Side-chain replacements in a minibinder against Stage II sporulation protein

One lysine on the target, the Stage II sporulation protein from Desulfovibrionaceae, met a 63-residue minibinder in two ways: it lay against aromatic rings from one helix and hydrogen-bonded to the backbone of another. Nothing was tested at the bench, and all structures and effects on binding described here were computed.

Target sequence: MKKIDEIPDTDPDNLSIADSLSFDFTEEEIEGYKVLCPRGSVNNATVKFMKNRLYDLSCENGCKLIMSMKEVDSIDSVGLGTLISAHKKCNDCGGKIVFSDLNPMILRNMKMLCMDRYLNMTQDIQSAQELFD

Starting binder sequence: SEAERRRRDFLRFVAVMESFIRNYGGDEEVAERKLREFREIVRRLRGNLEALRETMREFVEGR

Predicted complex (target, then binder):
């Protein structure tokens, strides 16, 4: 299906609209774990497309979630707050969410904010699966 | 400058924490109360990022 490329791009607010139109959030089962795959920029304009489903999964008793950040290009403070919320919801329900495949810039920013002390982060999905065992 | 970088890091951390507080609480009145408490702490810390990071532990751990 051909996408429409007539998005206005004259100011920063129009860039947020473009992010909204290109964002995707998929999920799949891999070896008994639910793997969540956001694609694009995770920010104020896009979290709404994943937040409700993410939180529903995070509140299931004993949830085992892996969020692959492999196709995430950037994340802002709203996006980070949403990830922290999912982490806490999982923990409160006796489950766990692990974030994998962060690109070097996002990983560096998360370490600067000390997010690595609170979130479960691994290099890849295989390593993330090891944290559940 | 170094001072500008520290201020940006502090403000980014504050923004992340405010987003978390708004997203996690569920109850708008509770979230607004916690935001007021958090902002009071931020004001008193005068940009001390390490002390503010300890405050993050309190809100993330739900205490």
């Amino acid at each position: 299906m051909k996408k429409i490329d007539e998005i206005p791009d004259t100011d920063p607010d129009n860039l947020s609209i473009a992010d909204s139109l290109s964002f995707d959030f998929t999920e799949e089962e891999i070896e008994g774990y639910k793997v969540l795959c956001p694609r694009g920029s995770v920010n104020n304009a896009t979290v709404k497309f994943m937040k409700n489903r993410l939180y529903d999964l995070s509140c299931e008793n004993g949830c085992k979630l892996i969020m692959s950040m492999k196709e995430v290009d950037s994340i802002d403070s709203v996006g980070l707050g949403t990830l922290i919320s999912a982490h806490k919801k999982c923990n409160d329900c006796g489950g766990k969410i692990v974030f994998s495949d962060l690109n070097p810039m996002i990983l560096r920013n998360m370490k600067m904010l000390c997010m690595d002390r609170y979130l479960n982060m691994t290099q890849d999905i295989q390593s993330a699966q090891e944290l559940f065992d | 400058s170094e001072a500008e970088r520290r201020r940006r890091d502090f403000l980014r951390f504050v923004a992340v924490m405010e987003s978390f507080i708004r997203n996690y609480g569920g109850d708008e009145e509770v979230a607004e109360r916690k935001l007021r408490e958090f902002r009071e702490i931020v004001r008193r810390l005068r940009g001390n990022l390490e002390a503010l990071r300890e405050t993050m532990r309190e809100f993330v751990e739900g205490r």

That lysine was K88. From the binder's first helix, F20 and Y24 lay against it and its neighbors, while V16 covered target S77 and L80, and D9 and F13 met target M112 and L113. Binder S19 hydrogen-bonded to the backbone of target V78, and binder N23 to target K51. The third helix ran past target C114 and Y118 toward K88. Each variant was compared with the baseline, meaning the best design up to that point.

The replacement R12->F, in the first helix, was predicted to stabilize the complex greatly. Arginine had only grazed target N109, M112 and L113, whereas phenylalanine settled against D76, S77, L80, M112 and L113. The leucines and methionine make this patch largely nonpolar, so a ring probably suited it better than a charged group that is costly to take out of water. Among other adjustments, binder N23 came to rest on target Y55. This variant became the baseline.

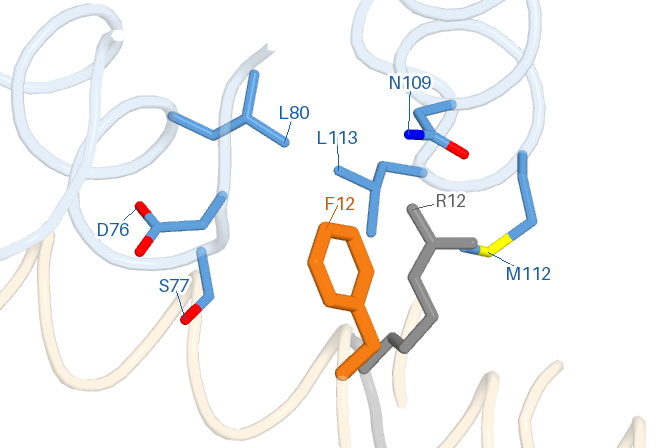
R12->F, with the old side chain in gray, the new one in orange, and target D76, S77, L80, N109, M112 and L113 in blue. Only one of the repeated predictions is pictured each time, with dashes for its possible hydrogen bonds; the text goes by what most predictions agree on, which may be fewer bonds.

In the third helix, R57->L left predicted affinity about where it was. Leucine leaned on target Y118, which arginine had only brushed in the baseline. The closer nonpolar contact brought no clear benefit, and R57 was retained.

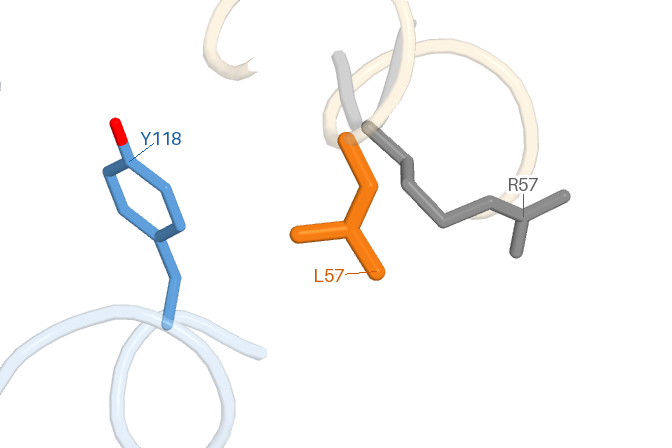
R57->L beside target Y118.

With N23->H, late in the first helix, predicted affinity fell. Asparagine had hydrogen-bonded to target K51 while resting on Y55. Histidine touched both residues but made no such bond, which suggested that the small amide placed its acceptor better for the lysine than the ring could.

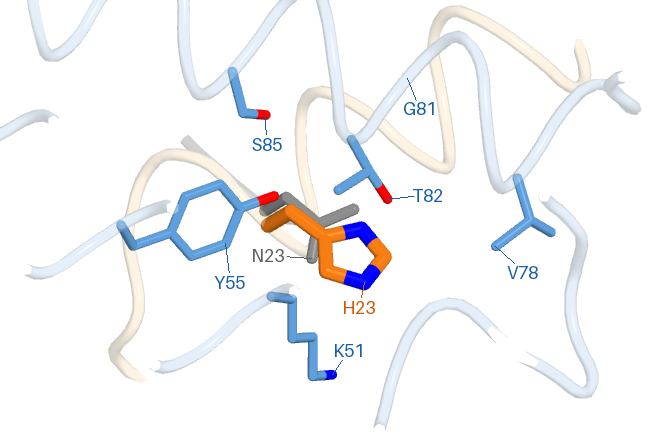
N23->H among target K51, Y55, V78, G81, T82 and S85.

At the next position, Y24->R was computed to be unfavorable. Tyrosine had lain along target K88 and K89 and hydrogen-bonded to D92, while arginine only skimmed I84, K88 and Y118. The binder shifted as a whole, gaining some contacts around target L113 but losing others, including the bond from S19 to target V78. Removing the ring and bringing a positive charge near two lysines could both have contributed.

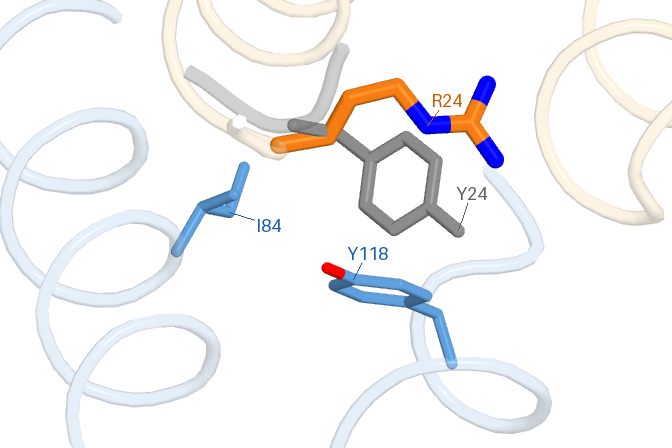
Y24->R with target I84 and Y118, the old binder overlaid on the new pose.

R57->P was predicted to destabilize the complex. Proline did sit against target Y118, but over in the first helix S19 lost its bond to target V78 and N23 parted from target Y55. Proline lacks the backbone amide hydrogen that a helix uses, and since leucine had been tolerated here, a distorted third helix was a likelier cause than the loss of arginine.

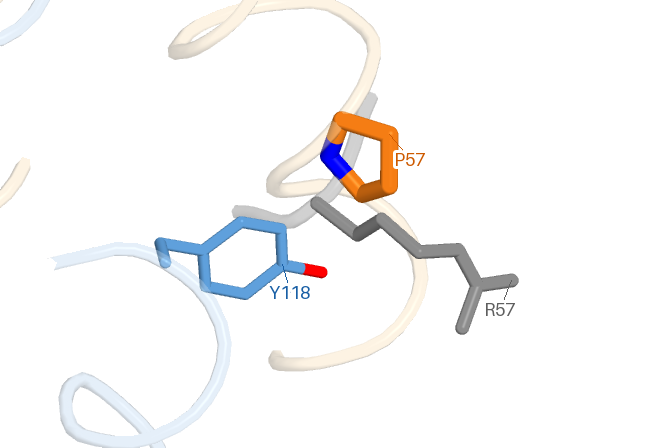
R57->P next to target Y118.

V16->Y, in the middle of the first helix, was expected to hurt severely. Valine had fitted against target S77, L80 and L113, and with tyrosine the binder could no longer be placed reliably on the target. The new contacts were therefore unknown, but a space that suited valine was plausibly too tight for a long aromatic side chain.

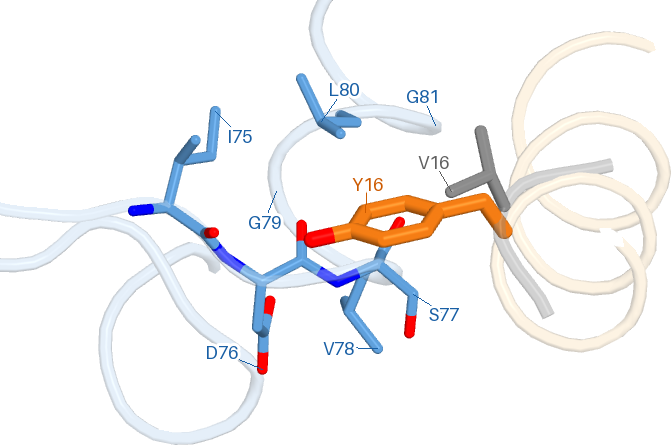
V16->Y superimposed on the earlier design's pose, with target residues I75 through G81.

One residue earlier, A15->F lowered predicted affinity. Alanine and phenylalanine each made only glancing contact with target S77, so the contacts did not explain the loss. One possibility was that the binder gave up an excellent helix former for a ring that found nothing to cover.

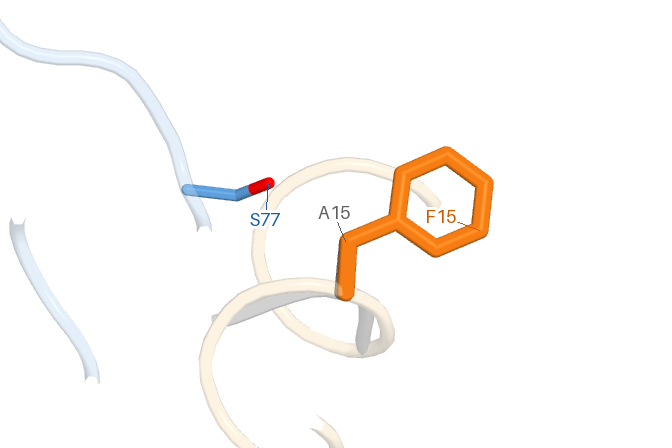
A15->F near target S77.

The replacement R57->K was computed to be neutral. Lysine kept the positive charge and lay more fully on target Y118 than arginine had. With arginine, leucine and lysine faring alike, this position seemed to care more about an intact helix than about charge, and the baseline kept R57.

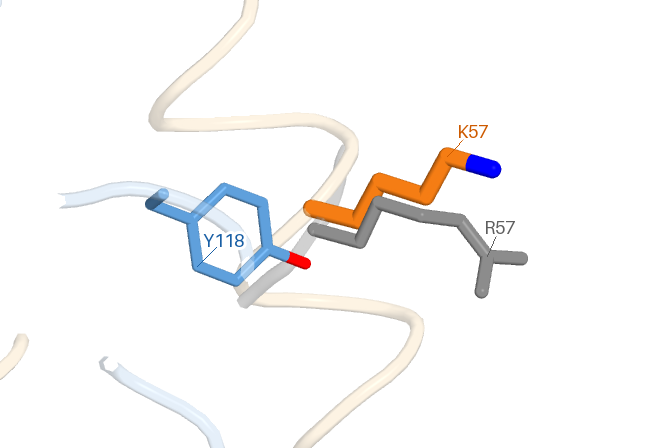
R57->K alongside target Y118.

Near the end of the third helix, E61->Q was expected neither to help nor to hurt. Glutamine rested on target Y118, which glutamate had hardly reached. Neither that contact nor the removal of a negative charge appeared to matter much, and E61 stayed.

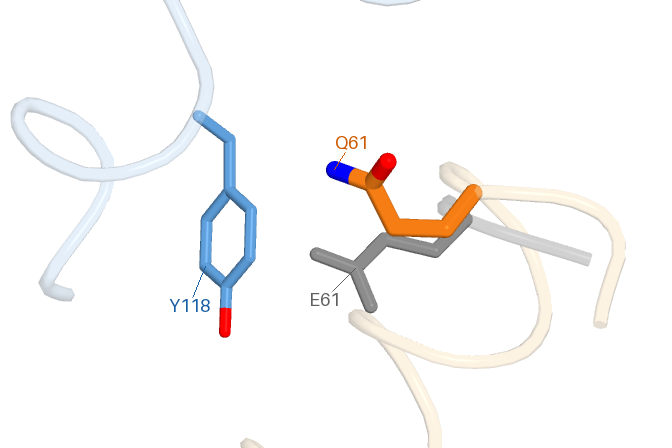
E61->Q with target Y118.

R63->D, in the binder's C-terminal tail, made no appreciable difference to predicted affinity. Arginine had been at the fringe of target K88, and aspartate held no lasting contact with the target. An acid near a lysine can look attractive on paper, but a chain end was probably too mobile to hold such a pair together.

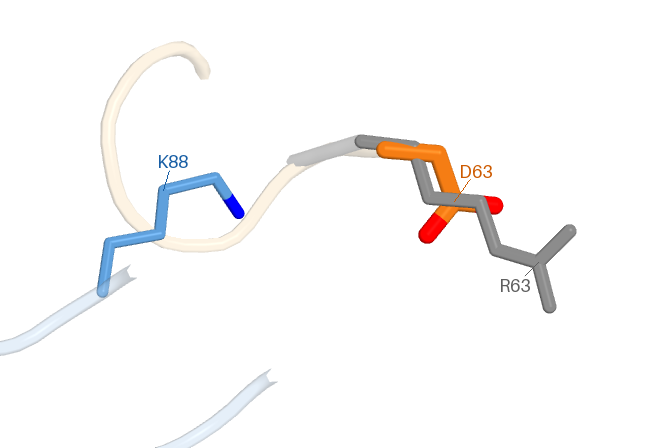
R63->D and target K88.

Back in the first helix, A15->V was computed to be strongly unfavorable. Valine pressed on target S77, where alanine had made only light contact. Because valine branches close to the backbone, it may have crowded this spot. Both valine and phenylalanine are bulkier and poorer helix formers than alanine, which fitted the two results at this position.

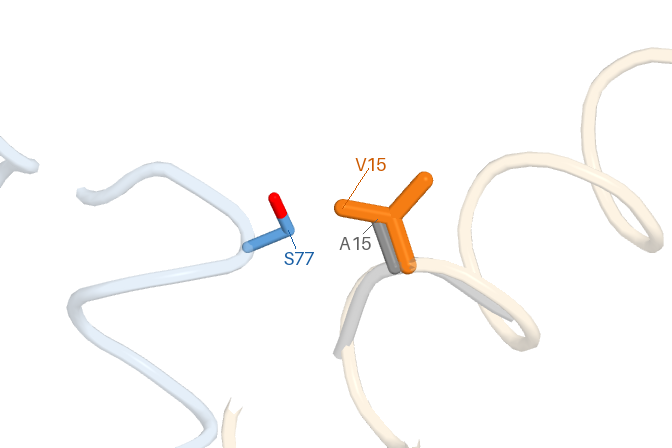
A15->V beside target S77.

With F13->K, also in the first helix, predicted affinity fell sharply. Lysine still lay against target L113, as phenylalanine had, but binder D9 lost its contact with target M112 and binder M56 lost its contact with target M115. The likely problem was a charge placed beside a nonpolar patch, where it would be partly shielded from water without a partner.

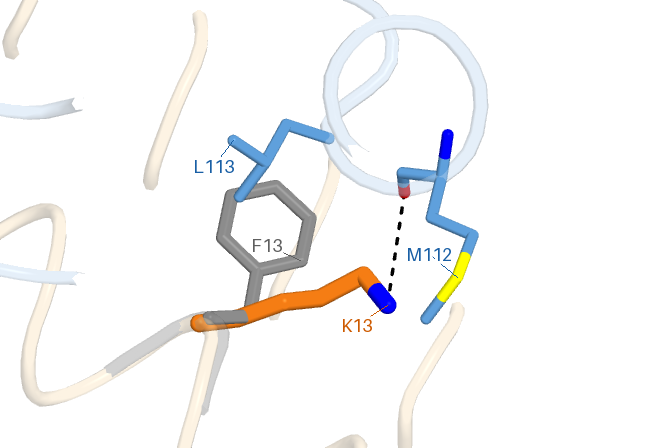
F13->K with target M112 and L113.

F12->S was predicted to destabilize the complex by a wide margin. The ring had spanned target D76, S77, L80, M112 and L113, and serine kept only a faint touch on L113. Binder N23 also slipped off target Y55. A small polar residue and a long charged one had now both fared far worse than phenylalanine, pointing to nonpolar coverage as the ring's contribution.

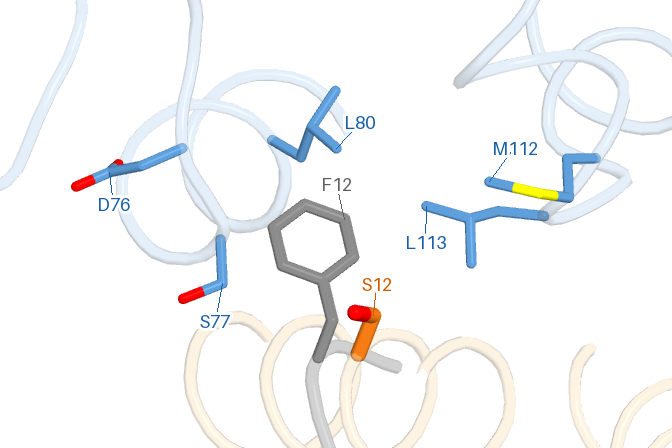
F12->S among target D76, S77, L80, M112 and L113.

A turn earlier in that helix, D9->Y left predicted affinity essentially unchanged. Both side chains rested on target M112, and binder Y24 gained a backbone hydrogen bond to target K89. That such different residues performed alike suggested a permissive position at the rim of the interface. D9 was kept.

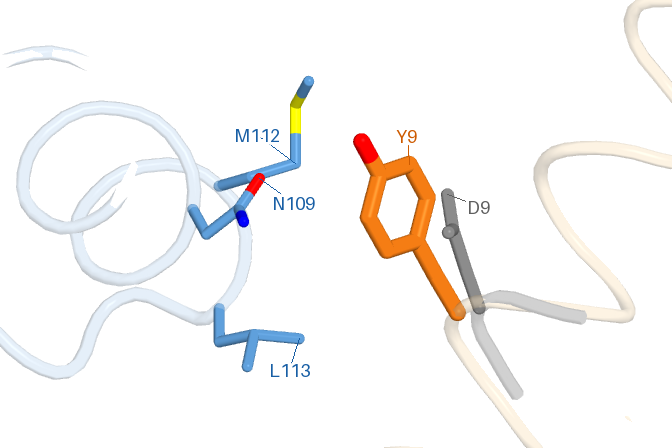
D9->Y near target N109, M112 and L113.

In the third helix, R53->V was expected to hurt. Arginine had hydrogen-bonded to the backbone of target M112 while lying against C114. Valine stayed against C114 and made a backbone hydrogen bond to target Y118, but its short nonpolar side chain had no donor to offer M112. Losing that bond was the probable cost, and R53 stayed.

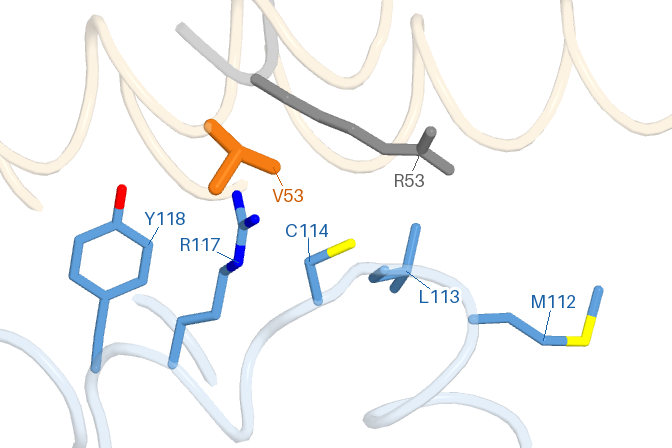
R53->V among target M112, L113, C114, R117 and Y118.

F59->W, farther along the same helix, was predicted to stabilize the complex. Neither ring did more than graze target K88, so direct contact did not account for the gain. Elsewhere, the backbone of binder R57 formed a hydrogen bond to target Y118, and binder M56 left target M115. The larger ring may have adjusted how the third helix sat. The baseline now carried both F12 and W59.

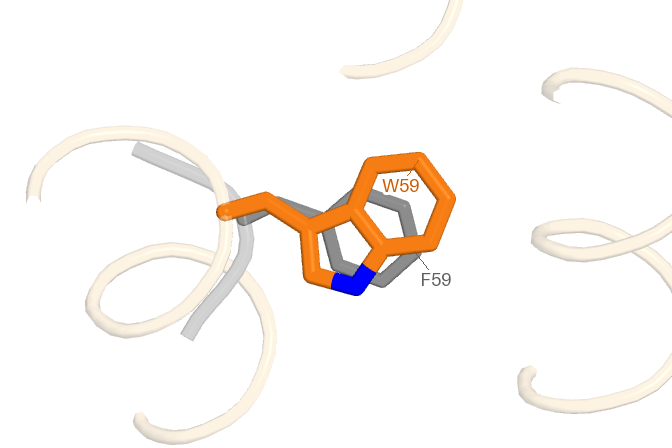
F59->W, with no target residue near enough to be drawn.

Against this baseline, V60->I in the third helix was computed to be neutral. Isoleucine preserved valine's contact with target I84 and its backbone bond to K88, and it also reached Y118. Meanwhile the backbone bond from binder R57 to Y118 disappeared. The gain and loss may have offset each other, and V60 remained.

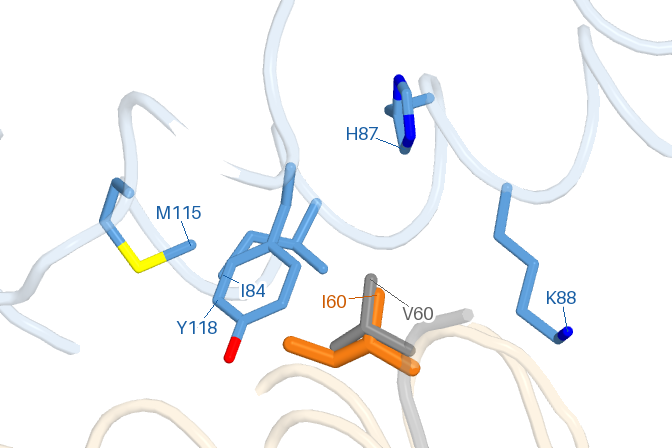
V60->I among target I84, H87, K88, M115 and Y118.

With F13->G, in the first helix, predicted affinity rose. Glycine scarcely reached target L113, which the ring had covered, but binder R53 and M56 now lay against that leucine and binder L49 met target M112. The backbone bond from R57 to target Y118 was lost. Removing the ring apparently let the third helix close on the patch, enough to outweigh glycine's usual cost in a helix. Lysine, tried before W59 was present, would have freed little room while adding a charge. G13 joined F12 and W59 in the baseline.

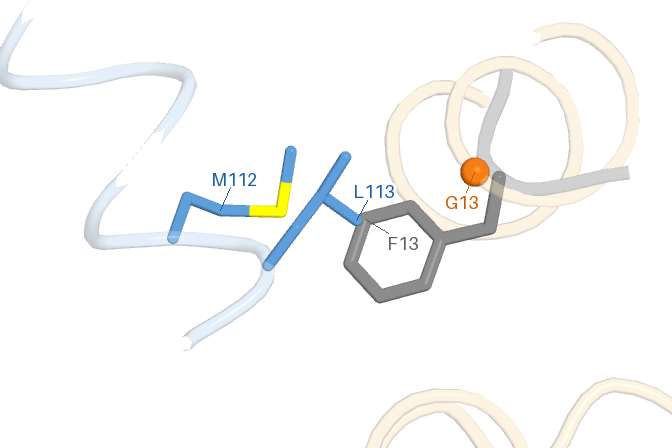
F13->G beside target M112 and L113.

R53->Q, in the third helix, left predicted affinity about the same. Like arginine, glutamine hydrogen-bonded to the backbone of target M112 and rested on L113 and C114. Taken with the valine result, this suggested that the position needed a donor long enough to reach the target's backbone, with or without a charge. R53 was retained.

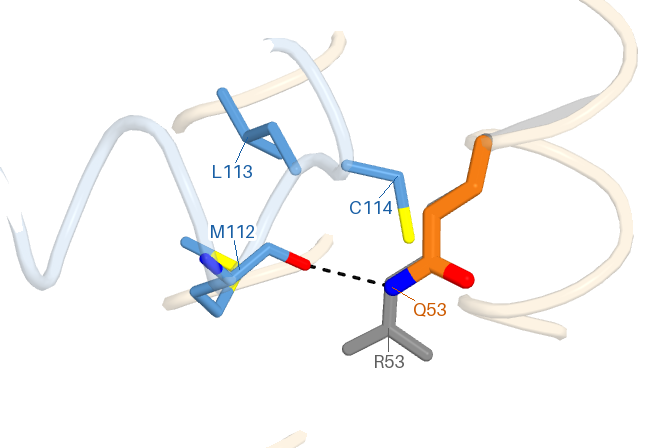
R53->Q with target M112, L113 and C114.

The best design overall carried R12->F, F13->G and F59->W. Its predicted affinity was far above that of the starting binder, and its interface was modelled with confidence.

Final binder sequence: SEAERRRRDFLFGVAVMESFIRNYGGDEEVAERKLREFREIVRRLRGNLEALRETMREWVEGR

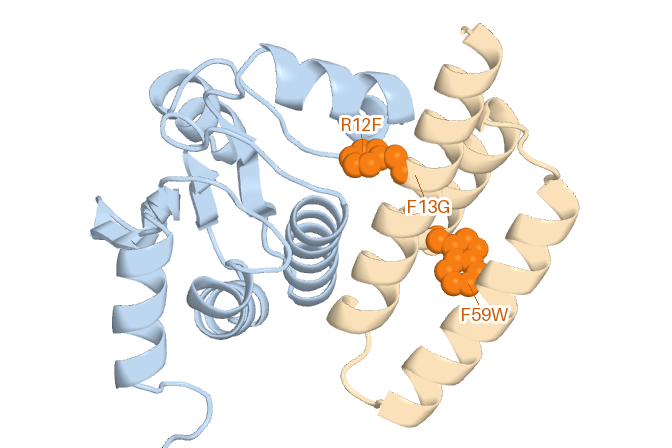
The whole final complex, with the target in pale blue, the binder in pale orange, and the replacements R12->F, F13->G and F59->W as orange spheres.

Above all, the predictions favored covering the target's nonpolar patch around L80 and L113 with a ring at binder position 12. Around that ring they favored compact residues: glycine at 13, alanine at 15 and valine at 16. Farther along the helix they preferred asparagine at 23, bonded to target K51, and tyrosine at 24, lying along target K88 and K89 and bonded to D92. Binder S19 and F20 also belonged to the final interface but were never varied.

In the third helix, the predictions favored a long hydrogen-bond donor at 53 and tryptophan at 59, and accepted either valine or isoleucine at 60 against target I84. Binder positions 9, 61 and 63 tolerated the replacements tried, as did 57 apart from proline. The choices computed to be most costly, and so the first to avoid, were a charged or small polar residue at 12, lysine at 13, valine at 15 and a large ring at 16.